Shaping a nanobody against a helical face of a thiamine-binding domain protein

A tyrosine stands out among the alanines, valines and scattered charged residues on one helical face of the target, a thiamine-binding protein domain-containing protein from Bacillota. The binder is a nanobody modelled against this face. All structures and outcomes described here are computed, and no affinity measurement supports them.

Target sequence: MTKINASIAVQVLPMTADKEDIIRIVDHVIAYIEASGVTYQVGAFESTLEGDYDKLMTVLKALPLVAAEITDIPVMLYTKINMVPNGEVLTIAQKTDKYL

Starting nanobody: EVQLVESGGGLVQPGGSLRLSCAASGFNLEFALFIHWVRRAPGKGEELVARIQPLLGNTYYADSVKGRFTISADISKNTAYLQMNSLRVEDTAVYYCARSTAYSRNPEDLSGVDHWGQGTLVTVSS

Predicted structure:
Amino acid sequence: MTKINASIAVQVLPMTADKEDIIRIVDHVIAYIEASGVTYQVGAFESTLEGDYDKLMTVLKALPLVAAEITDIPVMLYTKINMVPNGEVLTIAQKTDKYL
Amino acid sequence: EVQLVESGGGLVQPGGSLRLSCAASGFNLEFALFIHWVRRAPGKGEELVARIQPLLGNTYYADSVKGRFTISADISKNTAYLQMNSLRVEDTAVYYCARSTAYSRNPEDLSGVDHWGQGTLVTVSS
């Protein structure tokens, strides 16, 4: 049974003004998140991931290295972590469905 | 240089088993979007057999092989595998290991594949 004890926000920010490179690198990282199979939603500033804390941290740790496979540009990763020990967080659907 | 080298093909009787290996070099399997096994039977196009996301182990199988084949990845050896059980004559094909760098919602869409191995021949015959 999948435990949803964590929700994280991630923003991968390539340190460049080149918009084409920004889009290319960010899209690659988002594709990796989607391929990982974790529940996620892409927002205008950041992506939200939810699920088991240990799985999310495994994905989070990988993201800068995933970007490094396709660029030498330094990458900033901003993250927010919401974790409920021995419990569950509000899901993306619980937070957003009423506004859709 | 990105390379994918398949091994483990051969001749096997129906009902038999084979294990294919795909040794990757020039990139880390851990950070690949997907590794695929794709097969091409004589006179036929490419058919996705199985796909794995190596980091978390999420898999997809074509209906024709589901329950008989198992894809896996060993990140520490940078190698992916295809365990093929209960082989049938119609599984006869050249099997290719492939890496994709683009995501598609259709797992059988291979347009995102950027590297192919040389292939390994699997023949299932009495």

Numbering runs sequentially along each chain rather than by an antibody scheme, and residues are the binder's unless marked as the target's. At the outset, Glu30 in CDR1 makes a backbone hydrogen bond to that tyrosine, target Tyr32, while CDR2 lies near target Ser36 and CDR3 reaches target Glu34. Each round alters the baseline, the best design so far, and changes carry forward only if they improve on it.

Round 1 makes Gln53→Asn/Leu56→Phe/Ala102→Gly. In CDR2, Gln53 touches target Ala35 and Ser36, and Leu56 only the serine; Ala102 in CDR3 has no lasting contact. The variant ranks better and becomes the baseline. Asn53 keeps target Ala35, while Phe56 spreads across target Tyr32, Ser36, Lys55, Thr58 and Val59 as Leu55 draws back. The ring probably fills the space between the helices more fully. Gly102 remains free, but its flexibility may help Thr101 form a new backbone hydrogen bond to target His28.

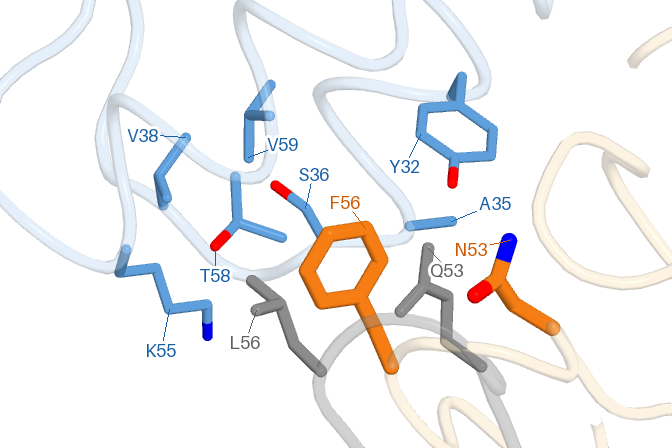
Leu56→Phe/Gln53→Asn near target Tyr32, Ala35, Lys55 and Val59, with old side chains gray, new ones orange and target residues blue. Dashes in these pictures mark polar contacts in a single prediction; the description keeps to bonds found in a majority of the models.

Round 2 tries Phe31→Tyr/Ala32→Ile/Asn58→Ile. In CDR1, Phe31 rests on target Ala62, Leu65 and Val66, and Ala32 grazes target Tyr32; Asn58 in CDR2 meets target Ala35. The changes are predicted to impair binding severely. The partners hardly change, so contacts do not explain the loss, although a hydroxyl on a nonpolar patch could be costly.

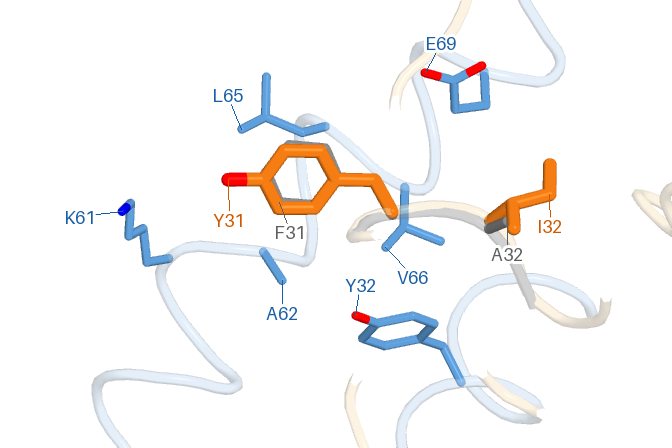
Phe31→Tyr/Ala32→Ile near target Tyr32, Leu65 and Val66.

Round 3 combines Leu33→Pro/Asn53→Gln/Phe56→Leu. Leu33 in CDR1 lies against target His28, Ala31 and Tyr32, Asn53 against target Ala35, and Phe56 between the helices. The design is far less likely to bind, by the model, and cannot be placed reliably. Losing the ring is one plausible cause.

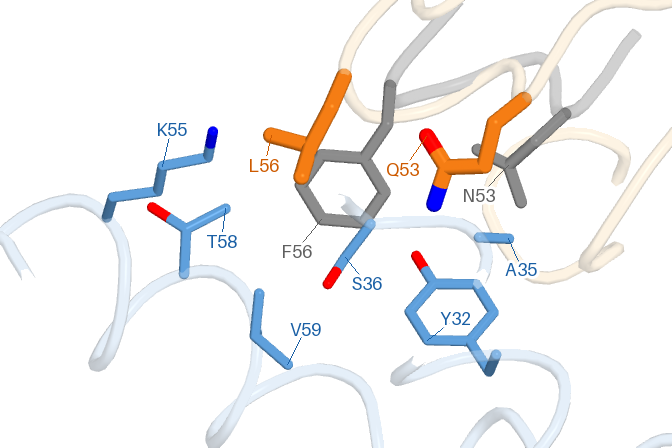
Phe56→Leu/Asn53→Gln near target Tyr32, Ala35 and Val59.

Round 4, Leu33→Pro/Asn53→Gln/Phe56→Val, replaces the same residues around target Tyr32 and Ala35. It ranks far worse. No dependable complex emerges, and valine is probably too short to span the surface that Phe56 covers.

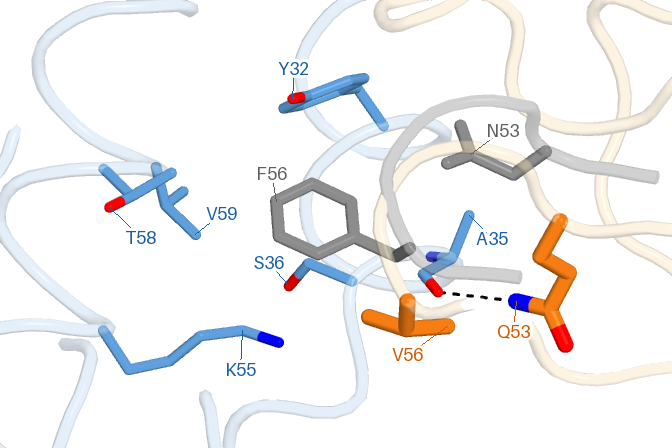
Phe56→Val/Asn53→Gln near target Tyr32, Ala35 and Val59.

Round 5 applies Phe31→Tyr/Asn53→Gln/Phe56→Leu, at the nonpolar patch, target Ala35 and the space between the helices respectively. This is predicted to impair binding. Tyr31 keeps the patch and Gln53 adds target Tyr32, but Leu56 reaches only target Ser36, suggesting that an aliphatic side chain cannot stand in for the ring.

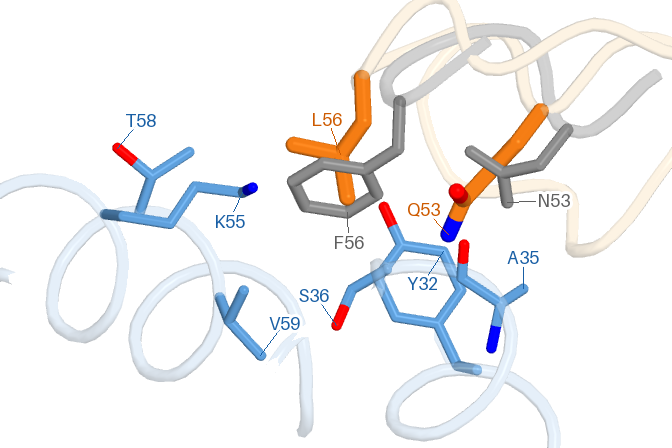
Phe56→Leu/Asn53→Gln near target Tyr32, Ala35 and Ser36.

Round 6 introduces Leu33→Pro/Phe56→Leu/Ser100→Ala. Leu33 and Phe56 both meet target Tyr32, and Ser100 in CDR3 brushes target His28. The result ranks far worse. Its placement is uncertain, but it shares the loss of Phe56 with the preceding variants, this time with Asn53 intact.

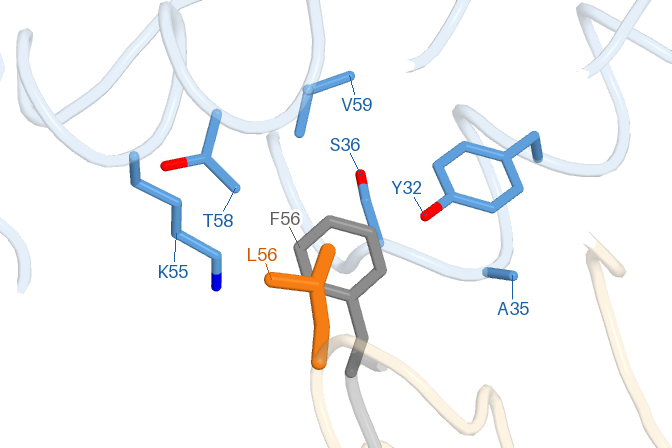
Phe56→Leu near target Tyr32, Lys55 and Val59.

Round 7 makes Phe31→Tyr/Phe34→Gln/Thr101→Leu. Phe31 covers the nonpolar patch, Phe34 in CDR1 touches target Ala35, and Thr101 bonds to target His28 and contacts target Ile70. By the model, the variant is much less likely to bind. Without a trustworthy structure, the loss cannot be traced to any one site.

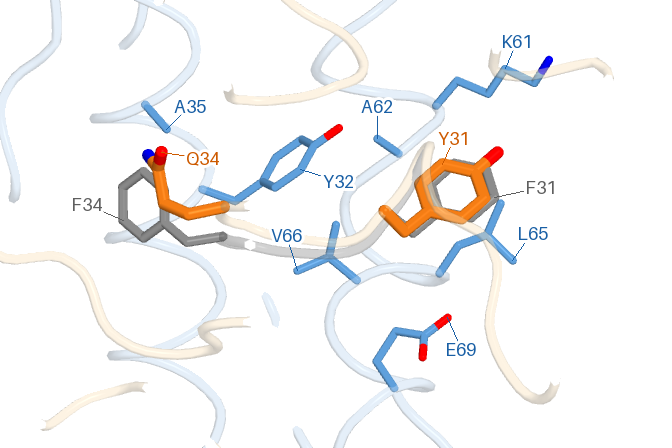
Phe31→Tyr/Phe34→Gln near target Ala35, Leu65 and Val66.

Round 8 tests Phe31→Met/Ala32→Ile/Arg99→Lys. Phe31 sits on its patch, whereas Ala32 only skims target Tyr32, and Arg99 in CDR3 target Glu69. The combination ranks far worse and finds no clear position. Flexible methionine may cover the patch less well than a rigid ring.

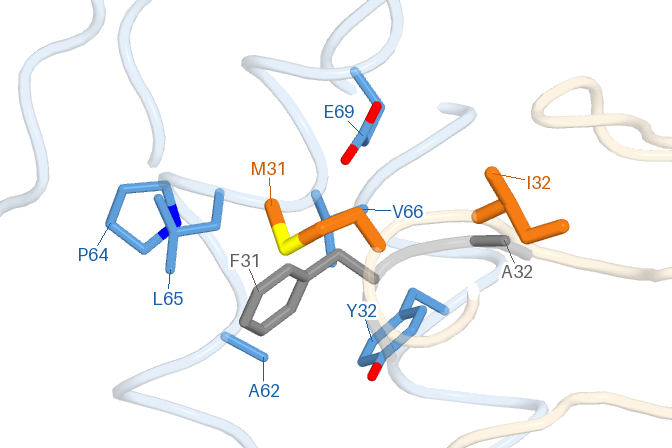
Phe31→Met/Ala32→Ile, laid onto the earlier design's pose, near target Tyr32, Leu65 and Val66.

Round 9, Phe27→Trp/Ala32→Gly/Leu55→Ile, alters residues in marginal contact: Phe27 with target Glu69, Ala32 with target Tyr32, and Leu55 with target Tyr32 and Thr58. It is predicted to impair binding greatly. No reliable contacts are available to explain this; the original residues may support the shapes of CDR1 and CDR2.

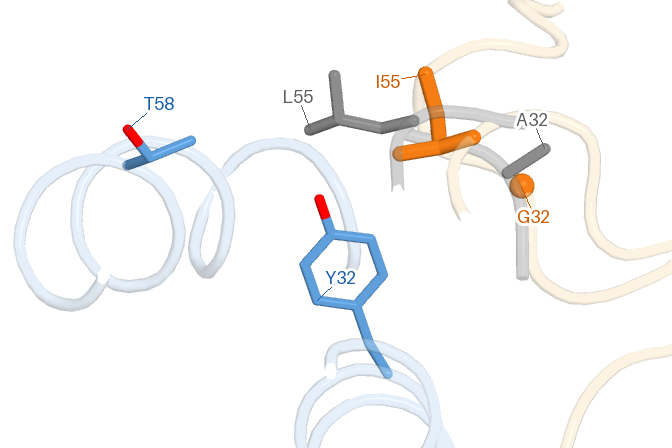
Leu55→Ile/Ala32→Gly near target Tyr32 and Thr58.

Round 10 brings Phe31→Tyr/Phe56→Leu/Arg105→Gly, changing the rings on the patch and between the helices, along with a CDR3 arginine that has no regular target partner. The design ranks far worse. Tyr31 stays on the patch, but Leu56 holds only target Tyr32 and Ser36. Glu30 loses its hydrogen bond, and Leu33 and Asn53 also shed contacts, suggesting a wider loosening.

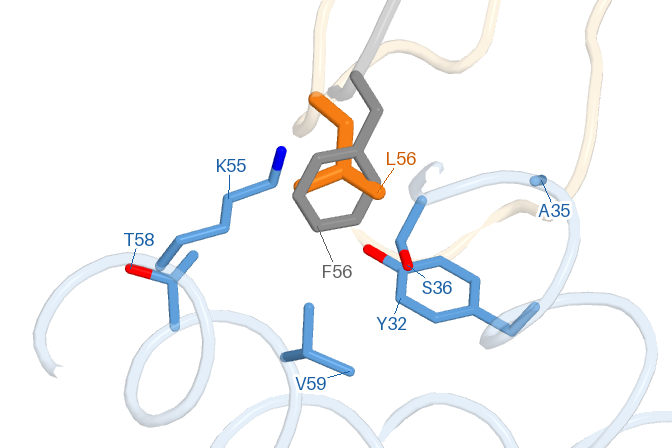
Phe56→Leu near target Tyr32, Ser36 and Thr58.

Round 11 joins Phe31→Tyr/Leu33→Pro/Phe56→Leu, at the nonpolar patch and two positions touching target Tyr32. The model finds it far less likely to bind. Tyr31 and Pro33 retain their predecessors' partners, whereas Leu56 keeps only target Ser36. The missing ring is the most visible defect, and new hydrogen bonds from Asn58 to the target backbone apparently cannot offset it.

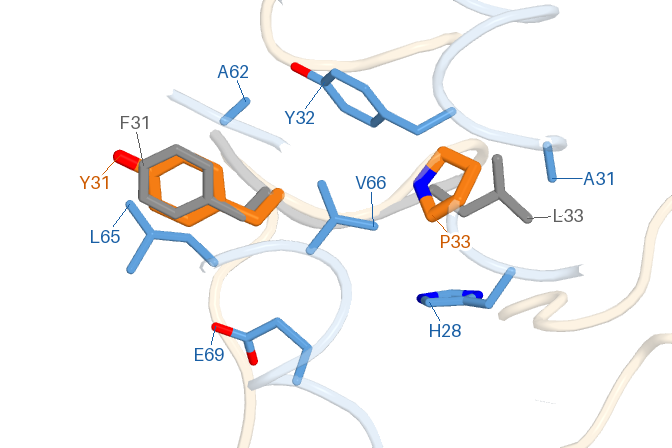
Phe31→Tyr/Leu33→Pro near target His28, Tyr32 and Leu65.

Round 12 makes Ala32→Gly/Leu33→Tyr/Phe56→Ser. All three original residues border target Tyr32, the alanine only lightly. The variant ranks far worse, with no convincing placement. Serine probably leaves the space between the helices unfilled, and the larger Tyr33 may crowd the target.

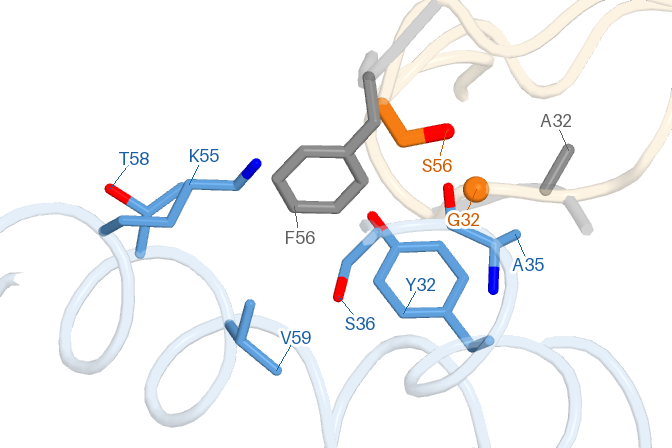
Phe56→Ser/Ala32→Gly, laid onto the earlier design's pose, near target Tyr32, Ser36 and Val59.

Round 13 tries Leu33→Pro/Phe34→Tyr/Ser100→Lys. Leu33 contacts target His28, Ala31 and Tyr32, Phe34 meets target Ala35, and Ser100 grazes target His28. The changes are predicted to improve binding, and all enter the baseline. Each new residue keeps the same partners, but hydrogen bonds shift elsewhere. Asn58 and Arg99 now bond to the backbone of target Ala35 and Glu69 respectively, and Gly102 takes over from Thr101 the backbone bond to target His28.

Proline restricts the backbone and may hold CDR1 in a suitable shape, although no single change can be credited. It is evidently tolerated here, and every earlier proline variant also lacks Phe56.

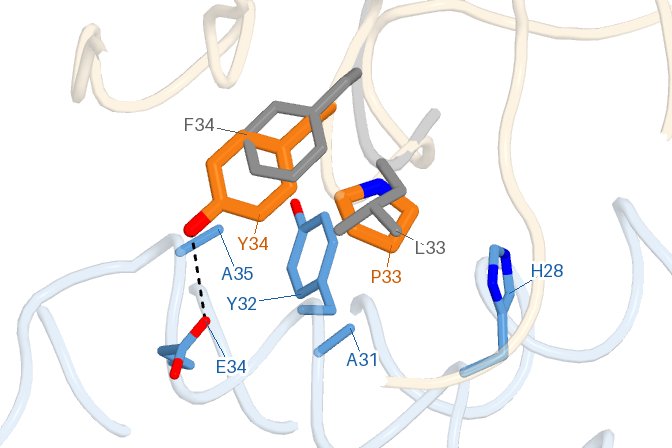
Leu33→Pro/Phe34→Tyr near target His28, Ala31, Tyr32 and Ala35.

Round 14 applies Gly26→His/Asn53→Phe/Asn58→Tyr. Gly26 in CDR1 just reaches target Glu69, while Asn53 touches target Ala35 and Asn58 bonds to its backbone. The result ranks far worse. His26 has no stable partner, Phe53 extends to target Tyr32 and Ser36, and Tyr58 trades the backbone bond for one to target Lys55. Phe56 loses target Tyr32, so the added rings may be competing with it for room.

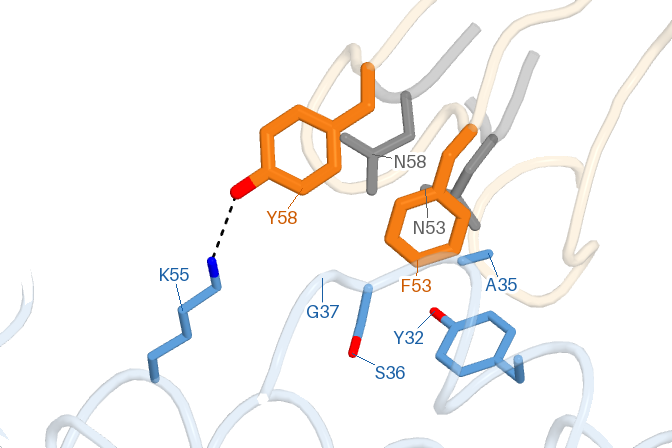
Asn58→Tyr/Asn53→Phe near target Tyr32, Ser36 and Lys55.

Round 15 introduces Pro33→Ser/Tyr34→Asn/Arg99→Met. Pro33 rests on target His28, Ala31 and Tyr32, Tyr34 touches target Ala35, and Arg99 bonds to target Glu69. This design is much less likely to bind, by the model. Ser33 keeps only target Ala31, Asn34 scarcely reaches its partner, Met99 disengages, and Tyr103 loses target Glu34. Small polar side chains probably cover the helix poorly, and the methionine side chain cannot donate a hydrogen bond.

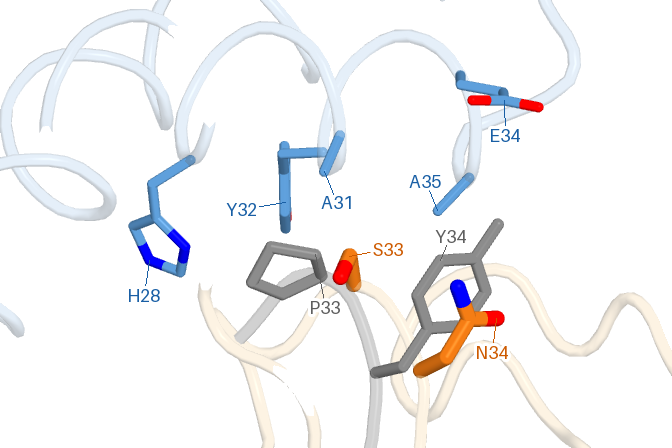
Pro33→Ser/Tyr34→Asn near target Ala31, Tyr32 and Ala35.

Round 16 tests Phe27→Val/Phe31→Arg/Pro33→Leu. Phe27 brushes target Glu69, Phe31 occupies the patch, and Pro33 adjoins target Tyr32. The set is predicted to impair binding sharply. Val27 and Leu33 preserve the old contacts, but Arg31 gives up target Ala62 and Val66 and reaches target Glu69. Uncovering the patch likely costs more than is gained by a new salt bridge between Arg99 and that glutamate.

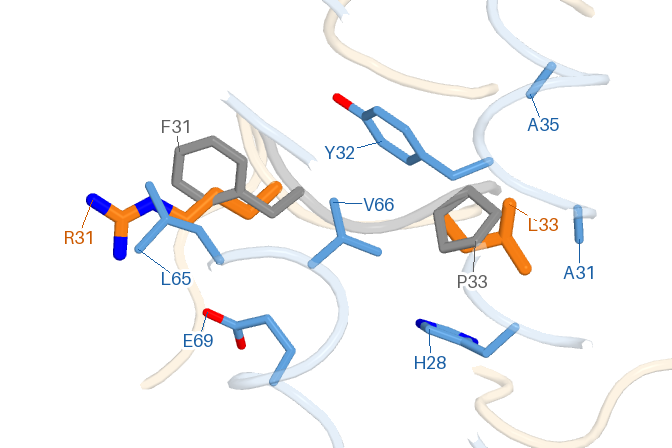
Phe31→Arg/Pro33→Leu near target Tyr32, Leu65 and Glu69.

Round 17 makes Phe31→Tyr/Pro33→Val/Tyr103→Val. Besides the contacts at the patch and target Tyr32, this involves Tyr103 in CDR3, which lies along target Asp27, Ile30, Ala31 and Glu34 and hydrogen-bonds to the glutamate. The variant ranks worse. Tyr31 and Val33 keep the same partners, but Val103 touches only target Asp27, making the lost ring and hydroxyl a likely contributor.

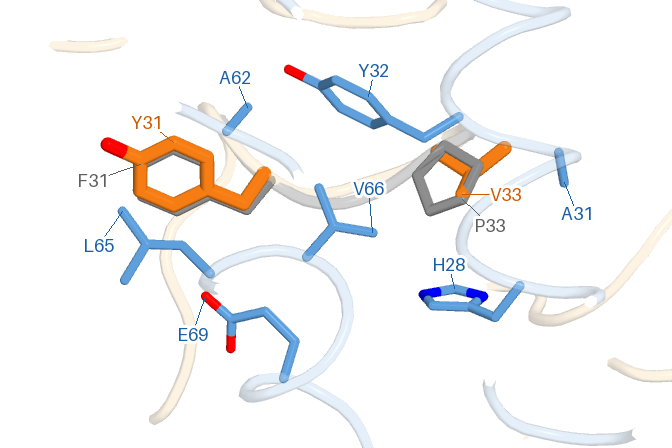
Phe31→Tyr/Pro33→Val near target His28, Tyr32 and Leu65.

Round 18 combines Phe31→Tyr/Ala32→Thr/Lys100→Asp. Phe31 covers the patch, while Ala32 and Lys100 skim target Tyr32 and His28 respectively. By the model, it is less likely to bind. Tyr31 adds target Glu69, Thr32 stays marginal and Asp100 loses contact. Arg99 loses its hydrogen bond, and that of Tyr103 moves from target Glu34 to target Tyr40. The charge reversal may disturb CDR3 beside a rather acidic surface.

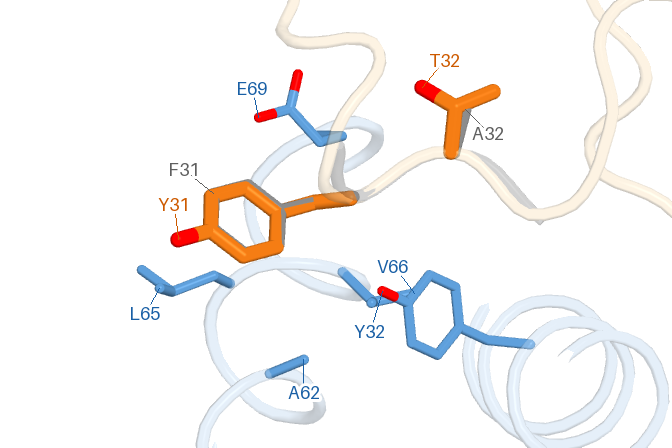
Phe31→Tyr/Ala32→Thr near target Tyr32, Val66 and Glu69.

The best design is that of round 13, carrying Leu33→Pro/Phe34→Tyr/Gln53→Asn/Leu56→Phe/Ser100→Lys/Ala102→Gly. It ranks far better than the starting nanobody, and its interface is predicted with confidence.

Final nanobody: EVQLVESGGGLVQPGGSLRLSCAASGFNLEFAPYIHWVRRAPGKGEELVARINPLFGNTYYADSVKGRFTISADISKNTAYLQMNSLRVEDTAVYYCARKTGYSRNPEDLSGVDHWGQGTLVTVSS

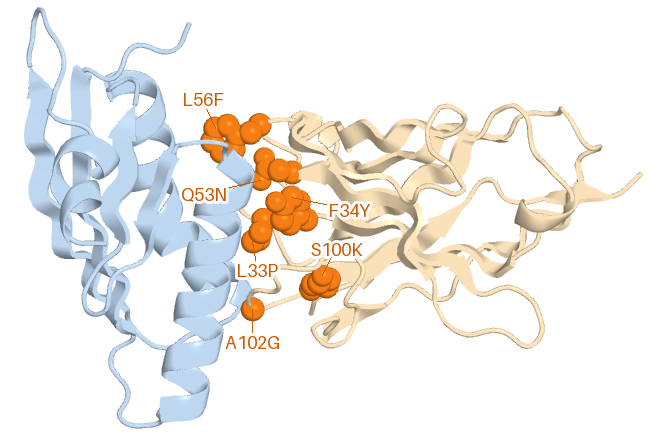
The final complex, with the target pale blue, the binder pale orange and side chains that differ from the start as orange spheres.

The predictions favor three aromatic anchors on the binder: Phe56 between target Tyr32 and the helix bearing target Lys55, Thr58 and Val59; Phe31 on target Ala62, Leu65 and Val66; and Tyr103 along target Asp27 to Glu34. Between them, the favored design has nonpolar proline at position 33, a ring at 34, and compact asparagines at 53 and 58. Hydrogen bonds involving backbone atoms complete the interface, linking Asn28 and Arg99 to target Glu69, Glu30 to target Tyr32, Asn58 to target Ala35, and Gly102 to target His28.

The predictions disfavor smaller side chains at binder positions 56 and 103, small polar ones at 33 and 34, and extra rings at 53 and 58. Every variant replacing Phe31, even with tyrosine, ranks worse, as does every variant replacing Ala32. Because the changes always come in groups, these preferences are inferences, best supported where a pattern recurs, as it does for Phe56 and Phe31.